Scientist: What surface of the target does the binder cover?

Colleague: A patch of helices and loops on an Antitoxin SocA-like Panacea domain-containing protein from Campylobacterales, where aromatic and greasy side chains mingle with histidines and charged groups. The 82-residue minibinder lays two helices across it.

Scientist: Here is the target: MKALDVAKYFLFLARSKEAGDTLSNLKIQKMLYYAQGYMLAIFEKPLFDDRIEAWTHGPVVKAVYEQFKKYGSNSISFDELEDFDTDCIANNKDAHELLVLIFDKYGSMGAWELREKTHEEYPWKSSHVASLGNEITQDTIATFFKEENKKEALRLKELQKNDMEINELWP

And the starting binder: SSPYTDEQAQAILQEWKEANVEYQGGFKKEVASKPSDLSEDEQYAKMRASVLGTFREFAEANGLEGLYPEFEQFIDDMIAAR

Colleague: All structures and outcomes here are computed, so they are plausible but untested. Each variant is compared with the best design so far, initially the starting one.

Scientist: The binder's S50, in helix 2, touches the target's W112 and hydrogen-bonds to R115 and E116. True or false: S50->W weakens predicted binding.

Colleague: True, drastically. The model finds no reliable placement for the binder. Tryptophan probably overfills a tight polar site that suits a small hydroxyl.

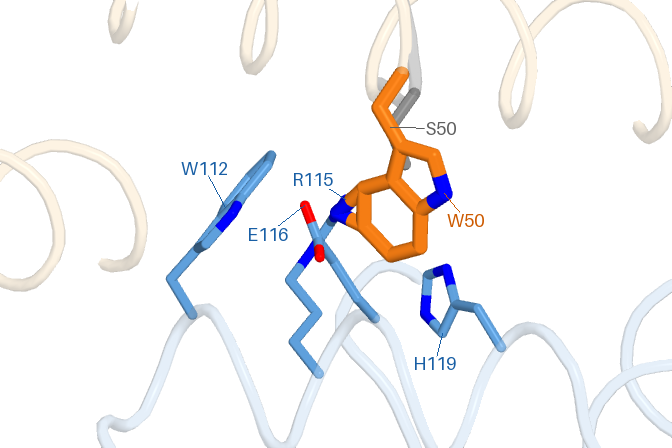
The binder's S50->W beside target W112, R115, E116 and H119, with the old side chain gray, the new one orange and target residues blue. The close-ups each come from a single predicted structure, whose polar contacts are dashed; the text follows the consensus of the predictions, so the two can differ.

Scientist: F58, also in helix 2, rests against the target's V129, S131 and L132. Does F58->I leave predicted binding unchanged?

Colleague: No, it falls sharply, and the docking becomes uncertain. Isoleucine is hydrophobic too, but its short, branched shape probably cannot replace a flat ring.

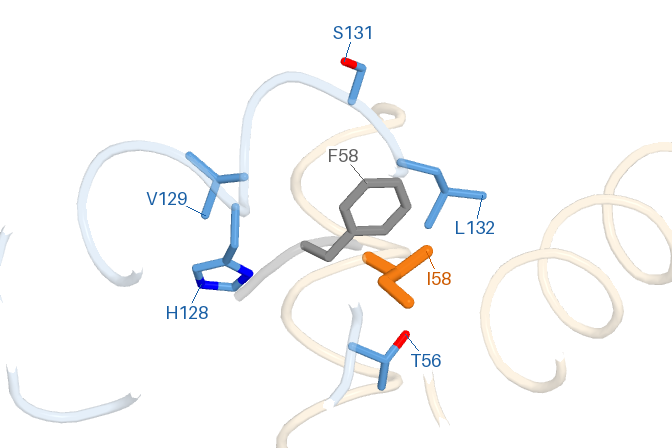
F58->I, overlaid on the earlier pose, near target V129, S131 and L132.

Scientist: E30, in helix 1, touches the target's G110 and A111 and hydrogen-bonds to the backbone of A111 and W112. After E30->F, is the binder expected to attach better?

Colleague: No, far less well, with no trustworthy arrangement. Backbone NH groups need an acceptor, which phenylalanine cannot supply.

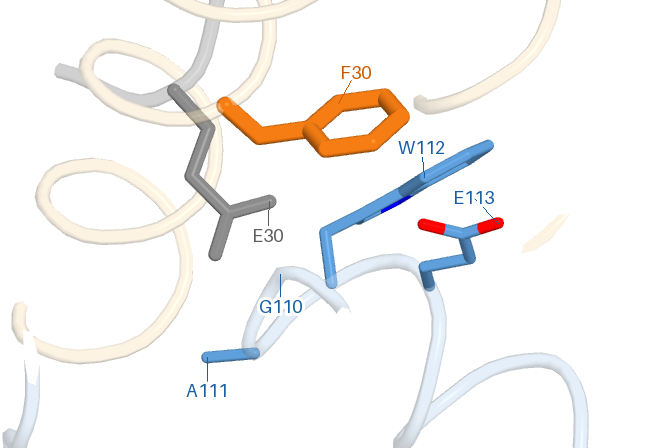
E30->F beside target G110, A111, W112 and E113.

Scientist: Y23, in helix 1, lies against the target's L26, H57, W112 and R115. True or false: Y23->P makes a weaker binder in the model.

Colleague: True, much weaker, and its position becomes doubtful. Proline lacks the backbone NH a helix needs, so it probably distorts the middle of the interface.

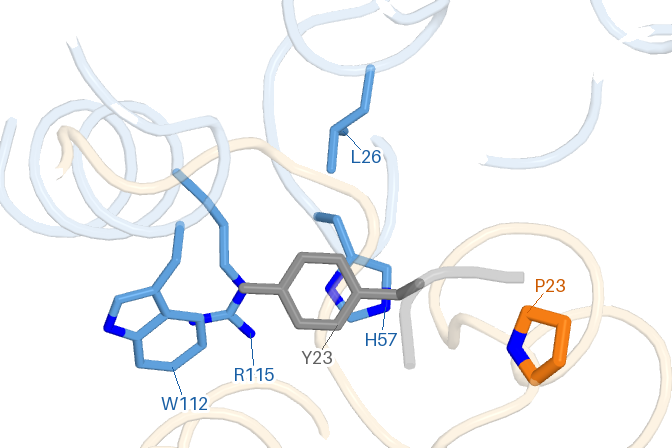
Y23->P, overlaid on the earlier pose, among target L26, H57, W112 and R115.

Scientist: M47, in helix 2, leans on the target's W112. Does M47->R leave modelled binding as it is?

Colleague: No, it drops steeply, and no convincing complex forms. Arginine probably spoils a greasy contact while bringing positive charge near the target's R115.

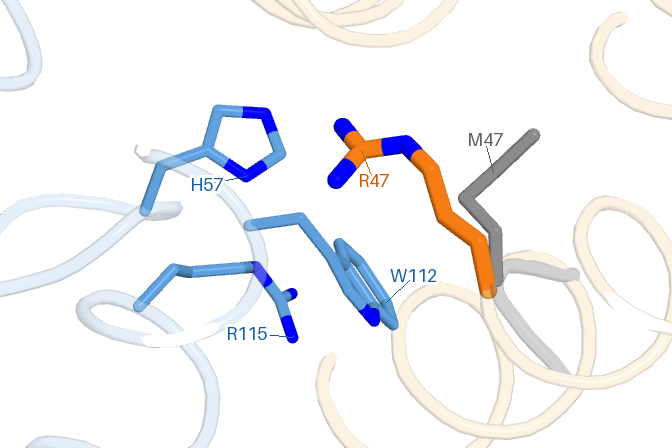
M47->R, overlaid on the earlier pose, near target H57, W112 and R115.

Scientist: N20, in helix 1, hydrogen-bonds to the target's H57. Does N20->F improve predicted attachment?

Colleague: No, it is far poorer, again without a dependable placement. The ring cannot make that bond and may crowd the target's loop. The starting design stays.

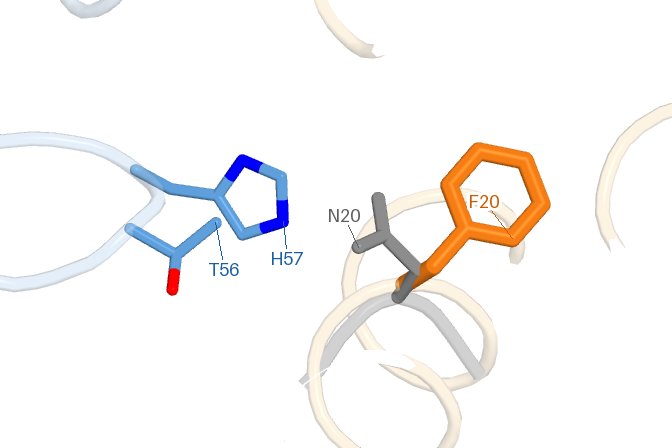
N20->F, overlaid on the earlier pose, beside target T56 and H57.

Scientist: G26, in helix 1, only grazes the target's S73. True or false: G26->E lowers predicted affinity.

Colleague: False, it rises, and this becomes the best design so far. Glutamate hydrogen-bonds to the target's S24 and touches its L26, S73 and A111. Other contacts come and go, including a lost salt bridge from binder E57 to target K125. Filling the gap probably outweighs the losses, and replacing glycine may steady the helix.

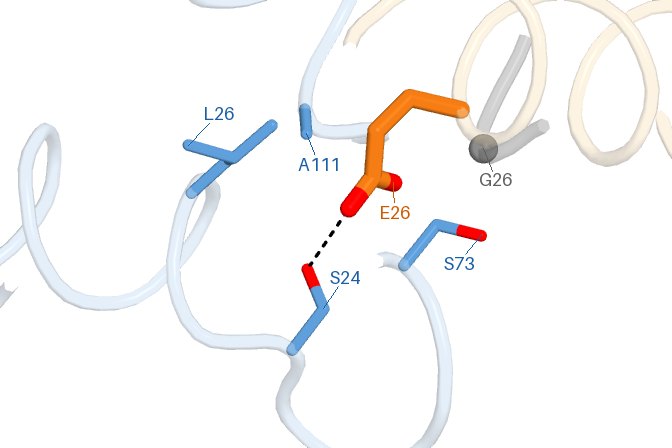
G26->E among target S24, L26, S73 and A111.

Scientist: One turn away, the binder's E22 touches the target's L26 and Y65 and hydrogen-bonds to Y65. Is computed binding unchanged by E22->K?

Colleague: No, it goes down. Lysine still bonds to Y65 but loses the close fit against both residues, and binder Y23 leaves target A111. That hydrogen bond alone seems insufficient.

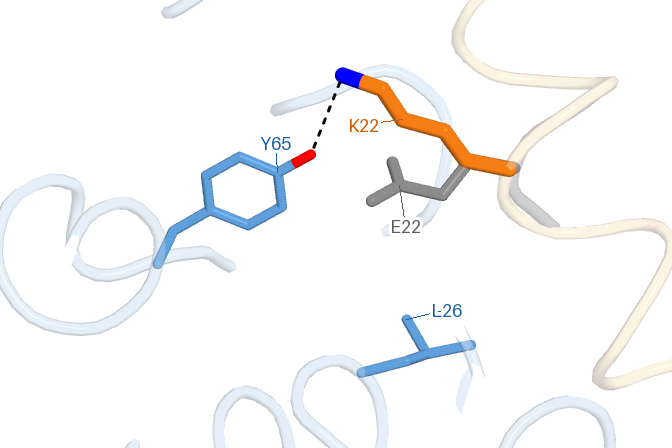
E22->K beside target L26 and Y65.

Scientist: Take the binder's new E26, bonded to target S24 and nestled against L26, S73 and A111. Should E26->L make it attach better?

Colleague: No, less well in the prediction. Leucine keeps the packing but loses the S24 bond. Binder K29 and E30 also lose bonds to the target's backbone, though the E57 salt bridge returns. Glutamate's polar tip seems to matter, so it stays.

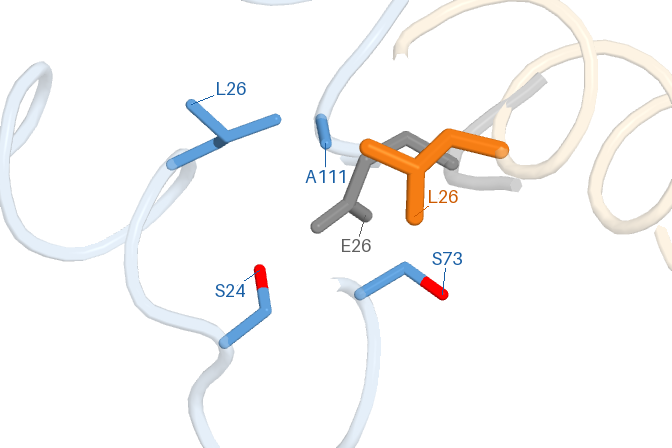
E26->L among target S24, L26, S73 and A111.

Scientist: The binder's Y23 now touches the target's L26, H57, A111, W112 and R115 and hydrogen-bonds to its K30. True or false: Y23->D weakens modelled binding.

Colleague: False, it becomes much stronger, and we carry this forward. Aspartate forms a salt bridge with R115, hydrogen-bonds to H57 and still touches W112. The binder's E57 regains target K125, while its N20 and S50 lose bonds to H57 and R115. Pairing with the arginine is probably worth more than the ring's broad contact, and unlike proline, aspartate can keep the helix intact.

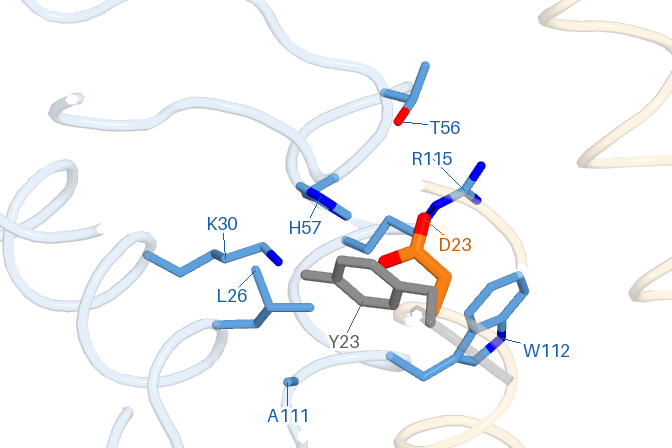
Y23->D among target L26, K30, H57, W112 and R115.

Scientist: Back to the binder's F58, now against target H128, V129, S131 and L132. Does F58->Y leave predicted binding unchanged?

Colleague: Yes, essentially. Tyrosine touches the same residues, suggesting that the ring does the work and the hydroxyl adds little. Phenylalanine stays.

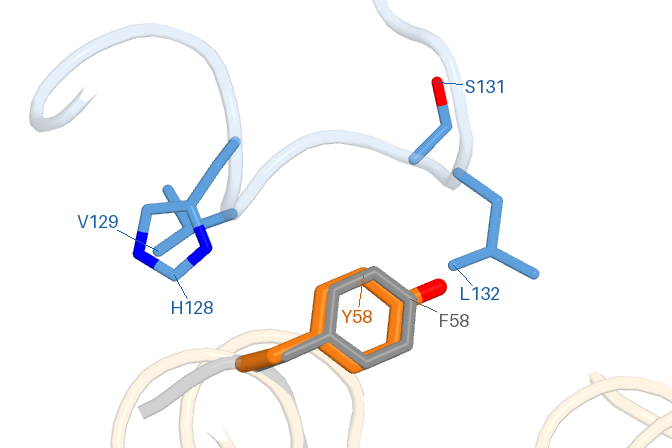
F58->Y beside target H128, V129, S131 and L132.

Scientist: D37, in the binder's loop, has no lasting contact with the target. Is attachment expected to improve with D37->P?

Colleague: No, it is about as before, so this is not kept. Proline makes no contact either, though binder I12 slips off target L132. A loop away from the interface can probably accommodate proline.

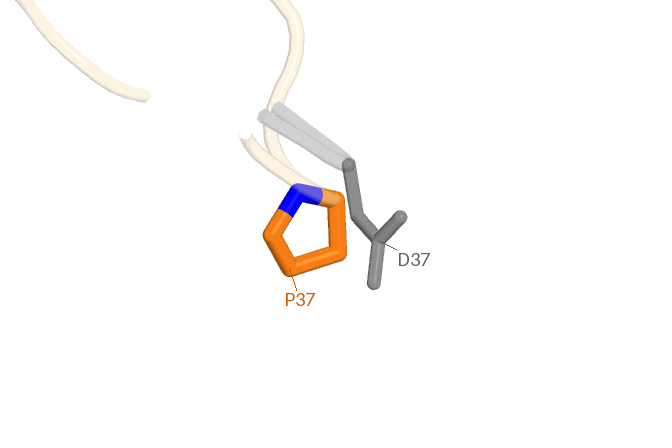
D37->P, with no target residue close enough to draw.

Scientist: The binder's E22 now touches target L26, H57 and Y65, still hydrogen-bonding to Y65. True or false: E22->F weakens predicted binding.

Colleague: True, greatly. The ring touches the target's H57 and G72 but abandons L26 and Y65. Together with the lysine result, this suggests the site needs both glutamate's fit and its polar end.

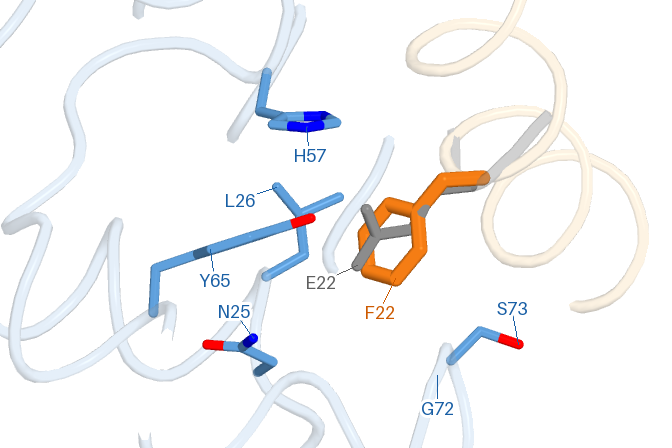
E22->F near target L26, H57, Y65 and G72.

Scientist: K29, in helix 1, hydrogen-bonds to the backbone of target S73. Does K29->R leave computed affinity where it is?

Colleague: Yes, roughly. Arginine makes the same bond, though binder I12 loses target L132. Either long, basic donor seems to serve, and lysine stays.

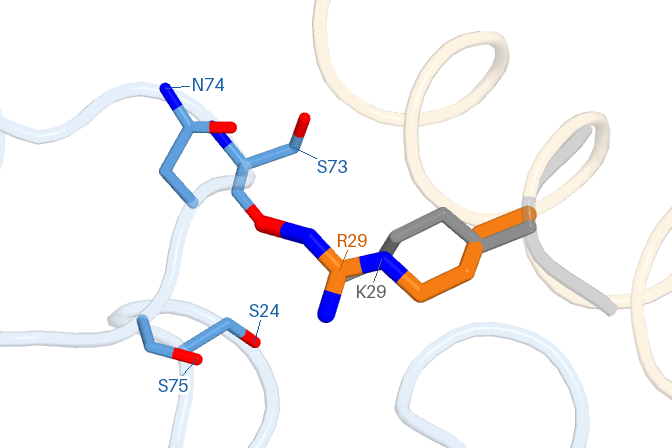
K29->R near target S24, S73, N74 and S75.

Scientist: W16, in helix 1, sits against the target's T56 and L132. After W16->F, does the modelled binder attach better?

Colleague: Yes, and this is now the best design so far. Phenylalanine keeps both partners, so its own contacts don't explain the gain. Binder S50 and T54 pick up hydrogen bonds to target R115 and H119, and E57 replaces F58 against target H128. The smaller ring may let helix 2 settle better.

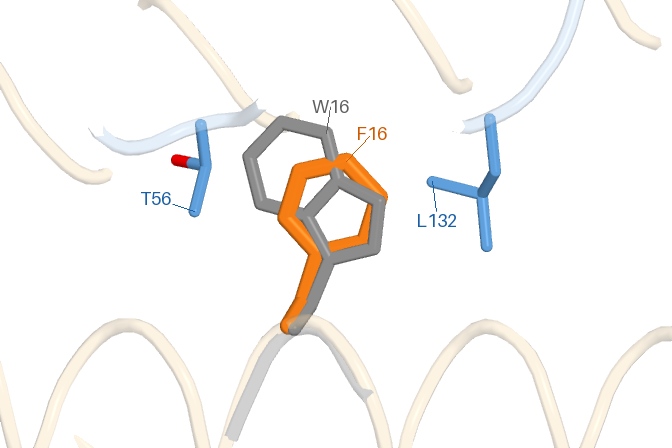
W16->F beside target T56 and L132.

Scientist: The binder's E30 now touches target W112 and E113, bonding to the backbone of E113 but lying near its negative charge. True or false: E30->D weakens predicted binding.

Colleague: False, it barely shifts. Aspartate keeps the backbone bond, shedding both the packing and the close like charge, which may cancel out. Unlike phenylalanine, both acids offer an acceptor. Glutamate stays.

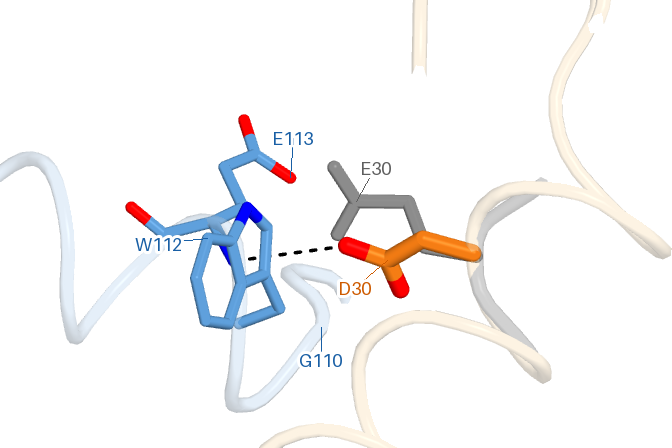
E30->D beside target G110, W112 and E113.

Scientist: The binder's F58 still covers target V129, S131 and L132. Is modelled binding unchanged by F58->M?

Colleague: No, it declines. Methionine merely brushes the target's H128 and L132, and the salt bridge from binder E57 to target K125 goes. Given the isoleucine and tyrosine results, this spot appears to need an aromatic ring.

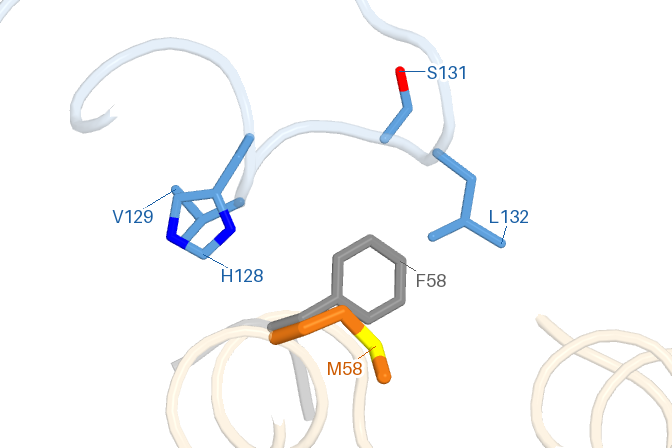
F58->M beside target H128, V129, S131 and L132.

Scientist: A19, in helix 1, touches the target's T56. Does A19->R improve predicted attachment?

Colleague: No, it is far worse. The arginine reaches target W55 and gains a backbone hydrogen bond with H57, but binder T54 and E57 lose their bonds to target H119 and K125. Its bulk probably shifts the binder.

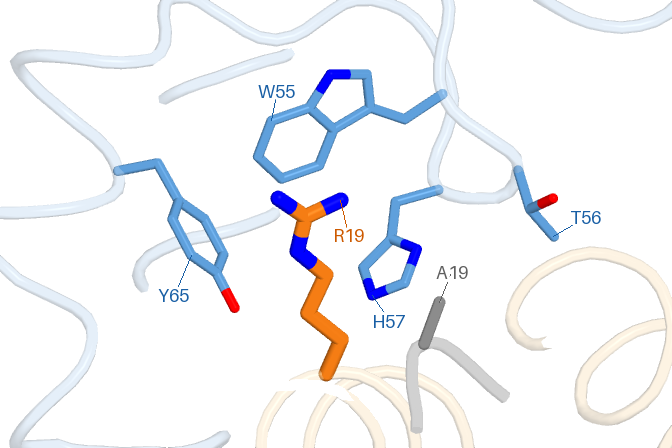
A19->R near target W55, T56, H57 and Y65.

Scientist: Which design comes out best overall?

Colleague: The one with W16->F + Y23->D + G26->E, predicted to bind far better than the start, in a confidently modelled complex: SSPYTDEQAQAILQEFKEANVEDQGEFKKEVASKPSDLSEDEQYAKMRASVLGTFREFAEANGLEGLYPEFEQFIDDMIAAR

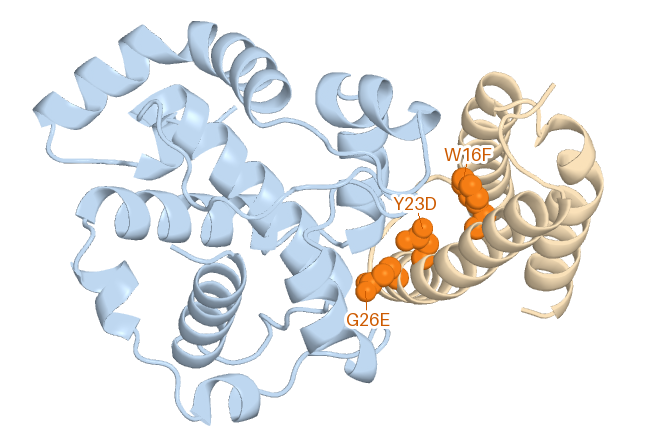
The final complex, with the target pale blue, the binder pale orange and the side chains that differ from the start as orange spheres.

Scientist: So what does this target want from a binder?

Colleague: The predictions favor acidic side chains along the middle of helix 1: D23 for the target's R115 and H57, E22 for its Y65 and H57, E26 for its S24, and either acid at 30 for its backbone. Lysine or arginine serves at binder position 29.

They also favor rings against target L132, with phenylalanine over tryptophan at binder position 16 and phenylalanine or tyrosine at 58. The binder's F27 and M47 cover target W112, while its S50, T54 and E57 supply polar partners for target R115, E116, H119 and K125.

On the binder, they argue against bulk at 19, 20 and 50, phenylalanine at 22 or 30, positive charge at 22 or 47, leucine in place of E26, non-aromatic side chains at 58, and proline in the middle of helix 1.